Side-chain swaps in an antibody against a YgiT-type zinc finger protein

The target is a YgiT-type zinc finger domain protein from Euryarchaeota: MKCVICKHGELIPGVTSLLFEKNNSTVVIKSVPVHVCDNCGESYVPDETAEKIMALVESVEKQGIIIDVRNFSSEVPAVCS

The starting antibody Fv, numbered sequentially along each chain, is: VH: QVQLVQSGAEVKKPGSSVKVSCKASGGIIRVLGISWVRQAPGQGLEWMGWIDPIEGTTNYAQKFQGRVIITADESSNTAYMELNSLKSEDTAVYYCAKHFLELSVSKQKIRFIGMKIWGQGTMVTVSS VL: DIVLTQTPLSLPVSLGDQASISCRSSQSVVDSDGNTLLHWYLQKPGQSPKLLIYKVSNRASGVPDRFSGSGSGTDFTLKISRVEAEDLGVYFCSQDLESSPHTFGAGTKLELK

Predicted structure:
């Protein structure tokens, strides 16, 4: 697949760590699956993965957790039913 | 795979109100960017407003300011659009739609762009 | 509000034709990060709109490569290289710049001659 920004590189599988702050909570999510351009180095998070990350950050903040460090999981947190 | 299922068709009298529901599955309503868009018969699309998931605030198109109320209920995982003081020109199909979420890794920024997943639409007819 | 002007409003075609639809914005749709927030939708008869192209030229998942988007400044174009029966319907351009209410073009009806 071609990079949508530089239009020259190929997108290859990779992982990255992300840090998010919401109110008093800091969430570090390791091993997030991304696609990386082998020419310009841009990383792309699939939109379903990004939605799971938002749900995780929301869950951590609602529980009043100050700092949370975890590996990415494809399972959605059980915050809403 | 987020899905959006809307409430059924309604027939209303002028001056009344309508409240359309949009139930989400496969995602949590609080973090989904949901917009409301309407389409009068044979006409184009009109954006009505949304709740910003980041700030938790509502933004409405100027045309609907003062008449529209957009809310979300986390316990039922459902968004609502209420339109008051209905007129015949409010006869339309009303859609809820989920935005495409873009996460910039380099900036660690979240943006809601486009409308990727649409509900099936709710026909609201306003007639005497 | 940002006005999007589509031309033509009706586009009669034969199957296999190339089709081209124009969208002009009344002002810039580029955000502070340099993203051009101009999108295209197809609405088939009796259906909800479907996202085709986002940010000028990026095809949404499952959209055939016969659809392409281009443009710069305030002038944008959607092209269909070979029209198929499933492509018939109304095409809308749209902008969702954060500083403005979201708006749609009036639509272009792609229909058989």
């Amino acid at each position: 697949m071609k990079c949508v920004i530089c239009k020259h590189g190929e997108l290859i599988p990779g992982v990255t760590s992300l840090l998010f702050e919401k109110n008093n909570s800091t969430v570090v999510i390791k091993s997030v699956p991304v696609h990386v351009c082998d020419n310009c180095g841009e990383s792309y998070v699939p939109d379903e993965t990004a939605e799971k990350i938002m749900a995780l950050v929301e869950s951590v903040e609602k529980q009043g957790i100050i700092i949370d460090v975890r590996n990415f999981s494809s399972e959605v947190p059980a915050v809403c039913s | 795979q987020v899905q959006l299922v809307q409430s059924g068709a309604e027939v209303k009298k002028p001056g009344s109100s309508v409240k359309v529901s949009c139930k989400a599955s496969g995602g949590i309503i609080r973090v989904l960017g949901i917009s409301w868009v309407r389409q009068a018969p044979g006409q184009g699309l009109e954006w009505m407003g949304w709740i910003d998931p980041i700030e938790g605030t509502t933004n409405y198109a100027q045309k609907f300011q003062g008449r529209v109320i957009i809310t979300a209920d986390e316990s039922s995982n459902t968004a609502y659009m209420e339109l008051n003081s209905l007129k015949s020109e409010d006869t339309a199909v009303y859609y809820c739609a989920k935005h495409f979420l873009e996460l910039s890794v380099s900036k660690q920024k979240i943006r809601f762009i486009g409308m990727k997943i649409w509900g099936q639409g709710t026909m609201v007819t306003v007639s005497s | 509000d940002i006005v999007l002007t589509q031309t033509p409003l009706s586009l009669p075609v034969s199957l296999g034709d190339q089709a081209s639809i124009s969208c002009r914005s009344s002002q810039s749709v580029v955000d502070s990060d340099g993203n051009t927030l101009l999108h295209w939708y197809l609405q088939k008869p009796g259906q909800s709109p479907k996202l085709l192209i986002y940010k000028v030229s990026n095809r949404a998942s499952g959209v055939p490569d016969r659809f392409s988007g281009s443009g710069s400044g305030t002038d944008f174009t959607l092209k269909i290289s070979r029209v198929e029966a499933e492509d018939l319907g109304v095409y809308f351009c749209s902008q969702d710049l954060e500083s403005s209410p979201h708006t749609f073009g009036a639509g272009t009806k792609l229909e058989l001659k």

Every structure and outcome here is a prediction model's view of the interface, and none is a lab measurement.

Does heavy-chain I54A weaken or strengthen predicted binding? Neither; it holds about steady. Ile54, in CDR-H2, rests against target Met54, and the shorter alanine gives up that contact. This bit of packing seems dispensable. The starting design remains the parent, the best design so far, on which the next round builds.

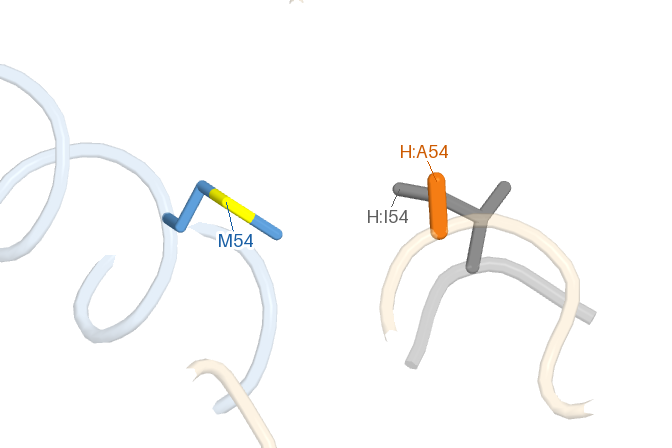
Heavy-chain I54A beside target Met54, with the old side chain in gray, the new one in orange and the target in blue. These views use one predicted model apiece and draw its polar contacts as dashes; the description keeps to bonds found in a majority of the models.

Which way does predicted affinity move with heavy-chain H99A, F100S, L101V and L103W? Downward, so the parent stays. In its CDR-H3, Phe100 touches target Asp47, Leu101 meets target Ala50, Glu51 and Met54, and Leu103 sits among hydrophobic target residues including Leu18, Phe20 and Val45. The variant cannot be placed reliably. Shrinking three side chains while enlarging another may spoil the loop's fit.

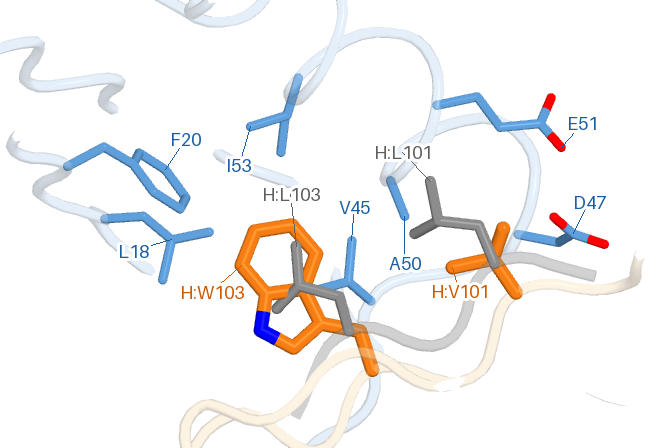
Heavy-chain L103W and L101V with target Leu18, Phe20, Val45, Ala50 and Glu51.

Is heavy-chain I110L harmful or helpful to the modelled complex? Helpful, and it makes the new parent. Ile110 in CDR-H3 touches target Met54; leucine keeps that contact and also reaches target Phe20. Nearby, heavy-chain Val31 picks up target Glu51, and heavy-chain Pro53 meets target Met54. Leucine is the same size but branches farther from the backbone, which probably suits this greasy patch.

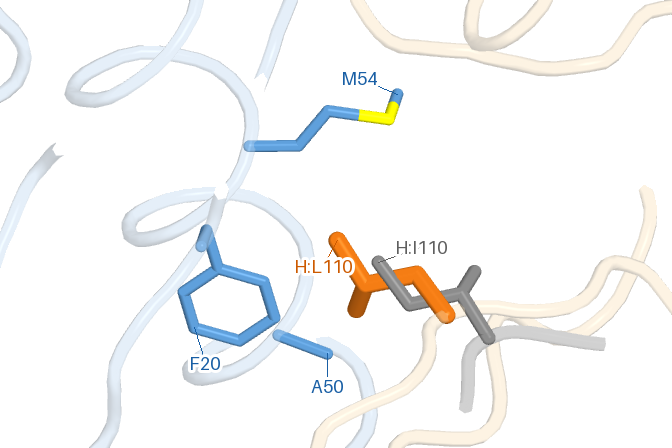
Heavy-chain I110L with target Phe20, Ala50 and Met54.

Are heavy-chain R30K, V31I, V105I and K109R together beneficial, detrimental or neutral? Detrimental in the prediction, so they are dropped. In CDR-H1, Lys30 keeps arginine's salt bridge to target Glu58 but loses target Val79 and a hydrogen bond to the backbone of target Pro77, while Ile31 lets go of target Glu51. In CDR-H3, Ile105 adds contacts with target Leu18 and Val45, and Arg109 finds no lasting partner. The losses may outweigh the extra packing.

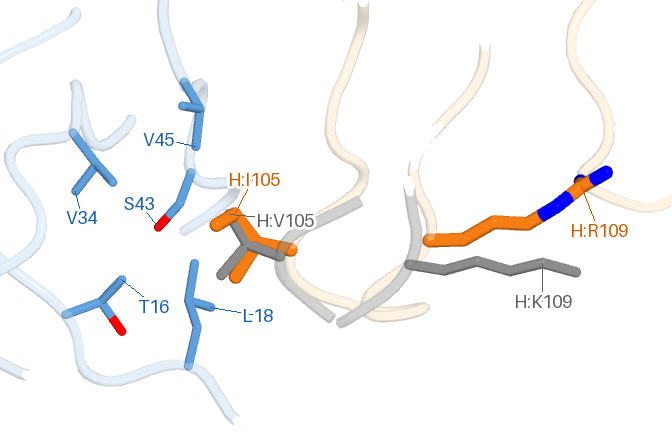
Heavy-chain V105I and K109R with target Leu18, Ser43 and Val45.

What is the expected effect of heavy-chain V31F, I54F and L101Y with light-chain N58I? They are expected to diminish binding greatly, and none is kept. In the parent, all three heavy-chain positions touch target Met54, while light-chain Asn58 grazes target Val4. Three aromatic rings may overcrowd the methionine, though the variant has no trustworthy binding geometry to confirm it.

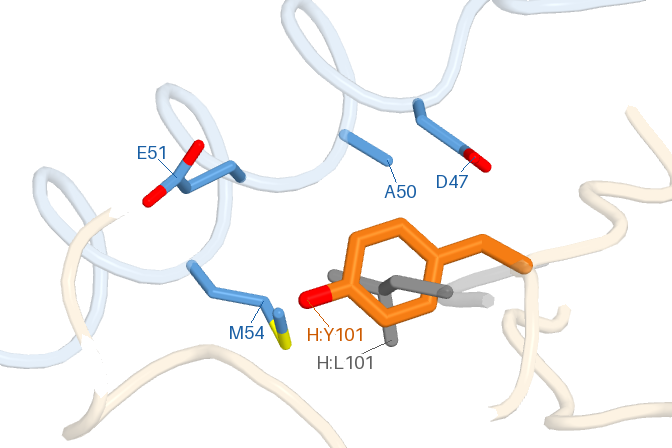
Heavy-chain L101Y with target Asp47, Ala50, Glu51 and Met54.

Does heavy-chain Q108D tend to improve or spoil predicted binding? It tends to spoil it, so glutamine stays. Gln108 in CDR-H3 lies against target Leu18 and Leu19 and hydrogen bonds to the latter's backbone. Aspartate holds neither, and heavy-chain Leu103 also loses target Leu18. A shorter, charged side chain with no amide is probably a poor match here.

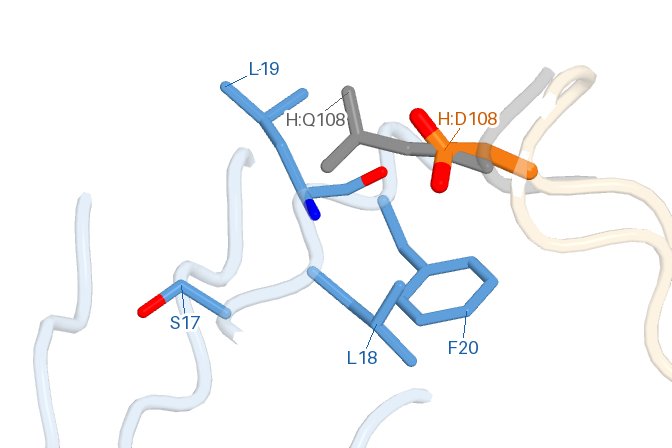
Heavy-chain Q108D with target Ser17, Leu18, Leu19 and Phe20.

Do heavy-chain Q108G, L110I and K116R with light-chain L37Y weaken or strengthen modelled binding? They weaken it sharply and are discarded. The heavy-chain swaps remove the Gln108 side chain, undo the helpful Leu110 and alter Lys116, which forms a salt bridge with target Asp47. Light-chain Leu37 has no regular contact to lose. The variant's position is too uncertain to apportion blame.

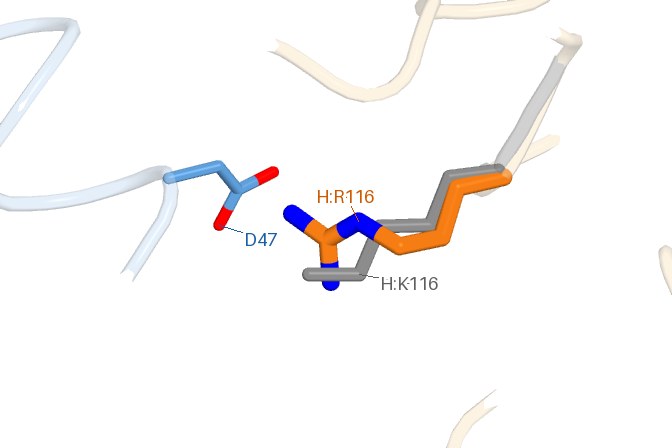
Heavy-chain K116R near target Asp47, with the variant laid onto the parent's pose.

Where does predicted affinity go with heavy-chain F112I? Down, leaving the parent unchanged. Phe112 in CDR-H3 leans on target Met54, which isoleucine fails to hold. Heavy-chain Val31, Ile54 and Leu103 also lose contacts, suggesting that the ring supports the packing around it.

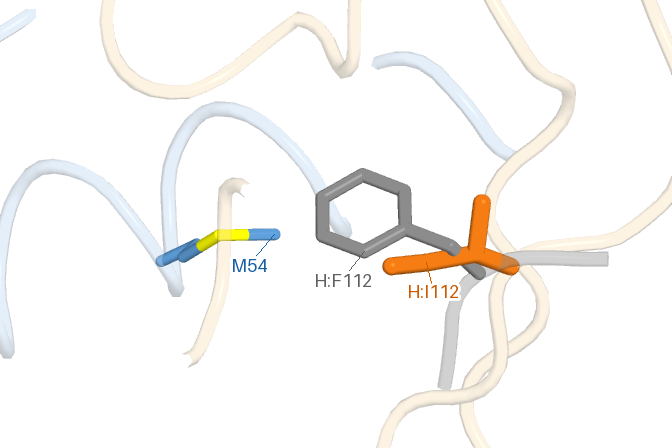
Heavy-chain F112I with target Met54.

Do heavy-chain P53G, I54T and L101Y with light-chain N58T harm or help the predicted complex? They harm it badly and are set aside. The parent's three heavy-chain residues all touch target Met54, whereas the variant finds no convincing placement. Tyr101 again appears in a large loss and may be too bulky, but both rounds also alter heavy-chain Ile54 and light-chain Asn58.

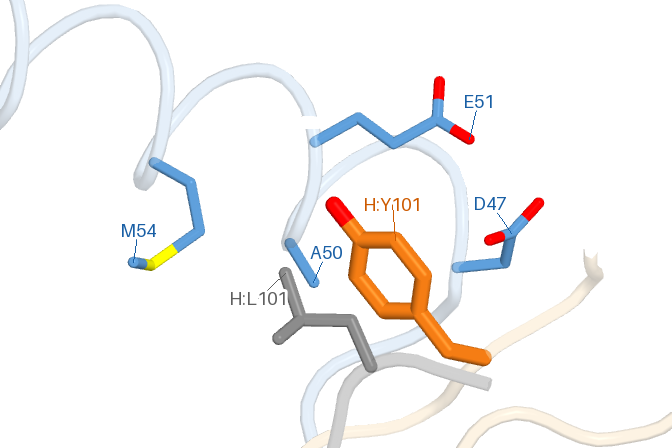
Heavy-chain L101Y among target Asp47, Ala50, Glu51 and Met54.

Is heavy-chain V105E beneficial, detrimental or neutral? Strongly detrimental to predicted binding, so valine stays. Val105 in CDR-H3 sits against target Ser43, and with glutamate the model cannot settle on a complex. Target Leu18 and Val45 lie close by, so the likely cost is burying a charge in mostly nonpolar surroundings.

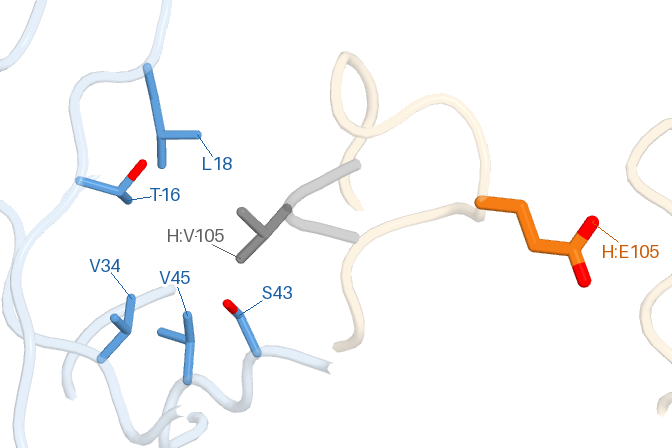
Heavy-chain V105E laid onto the parent's pose, with target Leu18, Ser43 and Val45.

What should we expect from heavy-chain R30K, F100R, L103Y and S104I? Enhanced binding is predicted, and all four enter the parent. On the heavy chain, Ile104 reaches target Ile5, Glu42 and Tyr44, where serine had no stable contact. Tyr103 keeps target Phe20 and Val45 but gives up Leu18 and Ala50, Arg100 stays on target Asp47, and Lys30 still pairs with target Glu58.

New backbone hydrogen bonds join heavy-chain Tyr103 to target Val45 and heavy-chain Val105 to target Ser43. This strand-like pairing and the added packing may offset the loss of heavy-chain Gln108's hydrogen bond, though no single swap can claim the gain.

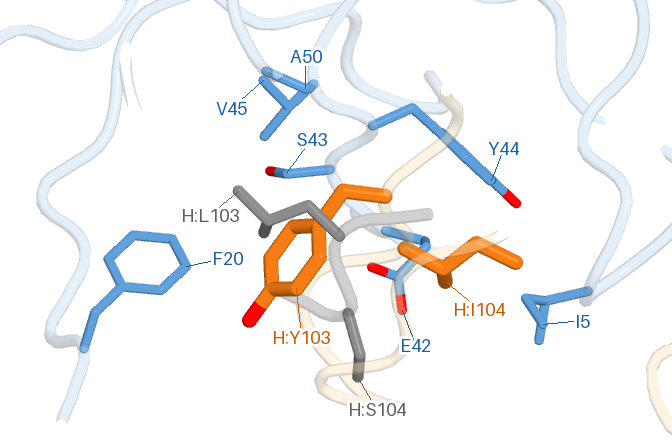
Heavy-chain L103Y and S104I with target Ile5, Phe20, Glu42, Tyr44 and Val45.

Do heavy-chain L101H and R111Y tend to improve or spoil computed binding? They tend to improve it, and both carry forward. In CDR-H3, His101 trades leucine's packing on target Ala50 and Met54 for packing and an added backbone hydrogen bond with target Asp47. Heavy-chain position 111 has no steady contact as either residue, so the contacts do not explain any part it plays.

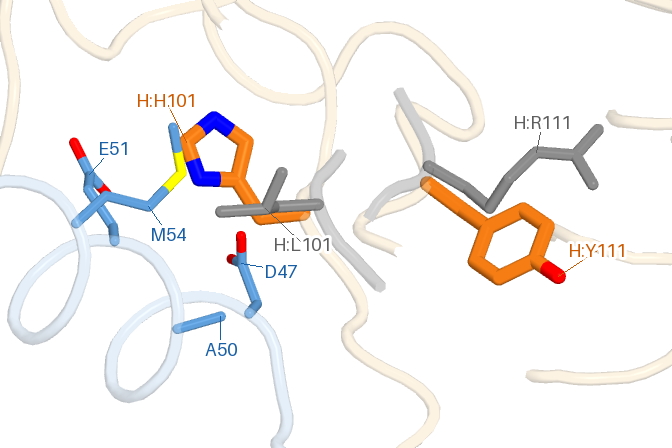
Heavy-chain L101H and R111Y with target Asp47, Ala50, Glu51 and Met54.

Does the reversal, heavy-chain H101L, weaken or strengthen predicted binding? Neither appreciably, so the parent keeps histidine. Leucine retains the backbone hydrogen bonds to target Asp47 while shifting its packing from that residue to target Ala50. Those bonds evidently do not need histidine, which hints that heavy-chain Tyr111 contributed to the previous gain, perhaps by shaping the loop.

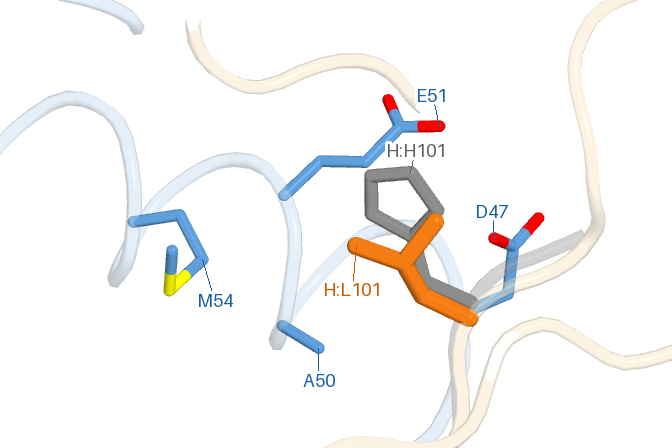
Heavy-chain H101L with target Asp47, Ala50, Glu51 and Met54.

Which direction does modelled affinity take with heavy-chain H101L, Y103L and K116R plus light-chain H102Y? Downward, and the parent stands. Heavy-chain Leu103 keeps tyrosine's contacts, Leu101 was neutral alone, and light-chain position 102 stays out of contact. The clearest difference is that heavy-chain Lys116 forms salt bridges with target Asp47 and Glu48, while arginine holds only Asp47. That is a plausible cause, but it is not isolated.

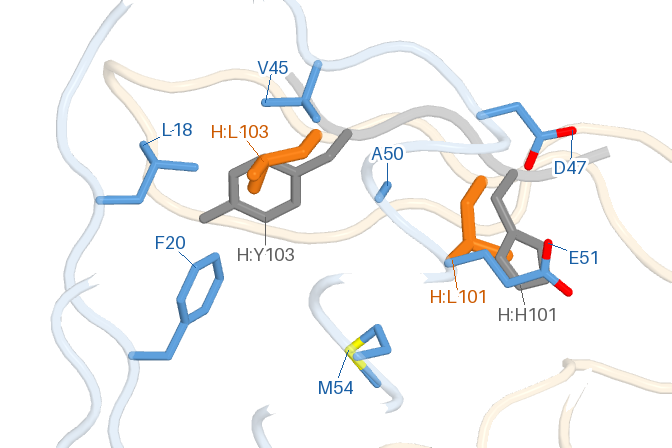
Heavy-chain H101L and Y103L with target Phe20, Val45, Asp47, Ala50 and Glu51.

Is heavy-chain P53G harmful or helpful to the predicted complex? Helpful, and it is kept. Pro53 in CDR-H2 by now only brushes target Met54, and glycine makes no lasting contact. Elsewhere, heavy-chain Tyr103 gains target Met54, while heavy-chain Lys116 loses its packing against target Asp47 but keeps the salt bridge. Removing the rigid proline may let neighboring loops settle.

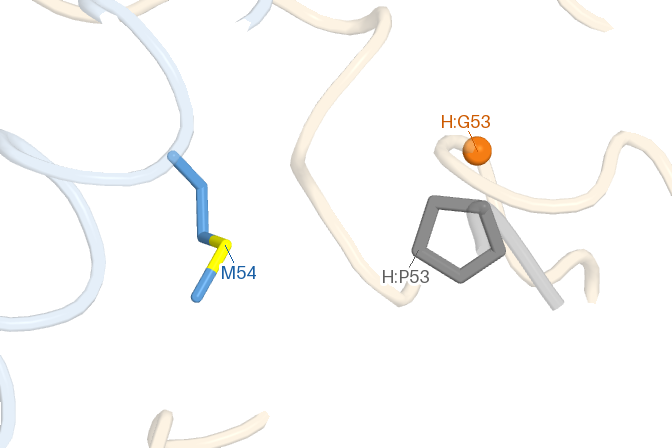
Heavy-chain P53G with target Met54.

The best design overall carries heavy-chain R30K, P53G, F100R, L101H, L103Y, S104I, I110L and R111Y, and is predicted to bind far better than the start, with a confidently modelled interface: VH: QVQLVQSGAEVKKPGSSVKVSCKASGGIIKVLGISWVRQAPGQGLEWMGWIDGIEGTTNYAQKFQGRVIITADESSNTAYMELNSLKSEDTAVYYCAKHRHEYIVSKQKLYFIGMKIWGQGTMVTVSS VL: DIVLTQTPLSLPVSLGDQASISCRSSQSVVDSDGNTLLHWYLQKPGQSPKLLIYKVSNRASGVPDRFSGSGSGTDFTLKISRVEAEDLGVYFCSQDLESSPHTFGAGTKLELK

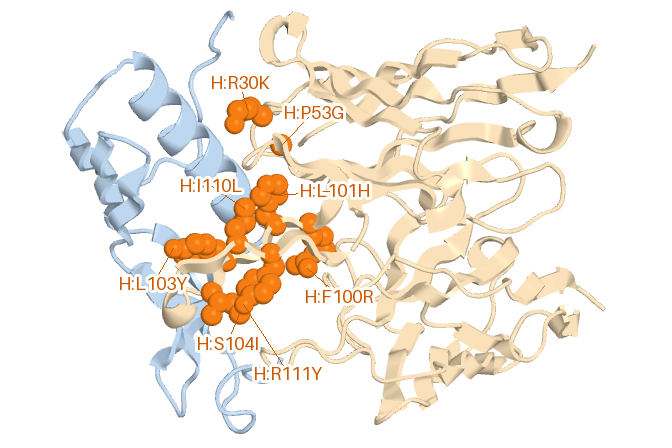
The final complex, with the target in pale blue, the binder in pale orange and side chains that differ from the start as orange spheres.

The predictions favor a binder led by heavy-chain CDR-H3, covering the target's nonpolar patch of Leu18, Phe20, Val45 and Met54. Heavy-chain Tyr103, Val105 and Leu110 supply the hydrophobic surface, helped by Val31, while Ile104 lies against target Tyr44. The loop's backbone bonds to target Ser43, Val45 and Asp47, and either histidine or leucine serves at heavy-chain 101. Positive charge suits the target's acidic Asp47, Glu48 and Glu51, met by heavy-chain Lys98 and Lys116. Beside the patch, glycine is favored over proline at heavy-chain 53.

The predictions disfavor acidic residues at heavy-chain 105 and 108, and isoleucine at 110 or 112. Less certainly, since these swaps came only in groups, they also argue against arginine at heavy-chain 116 and against loading heavy-chain 31, 54 and 101 with large aromatic rings.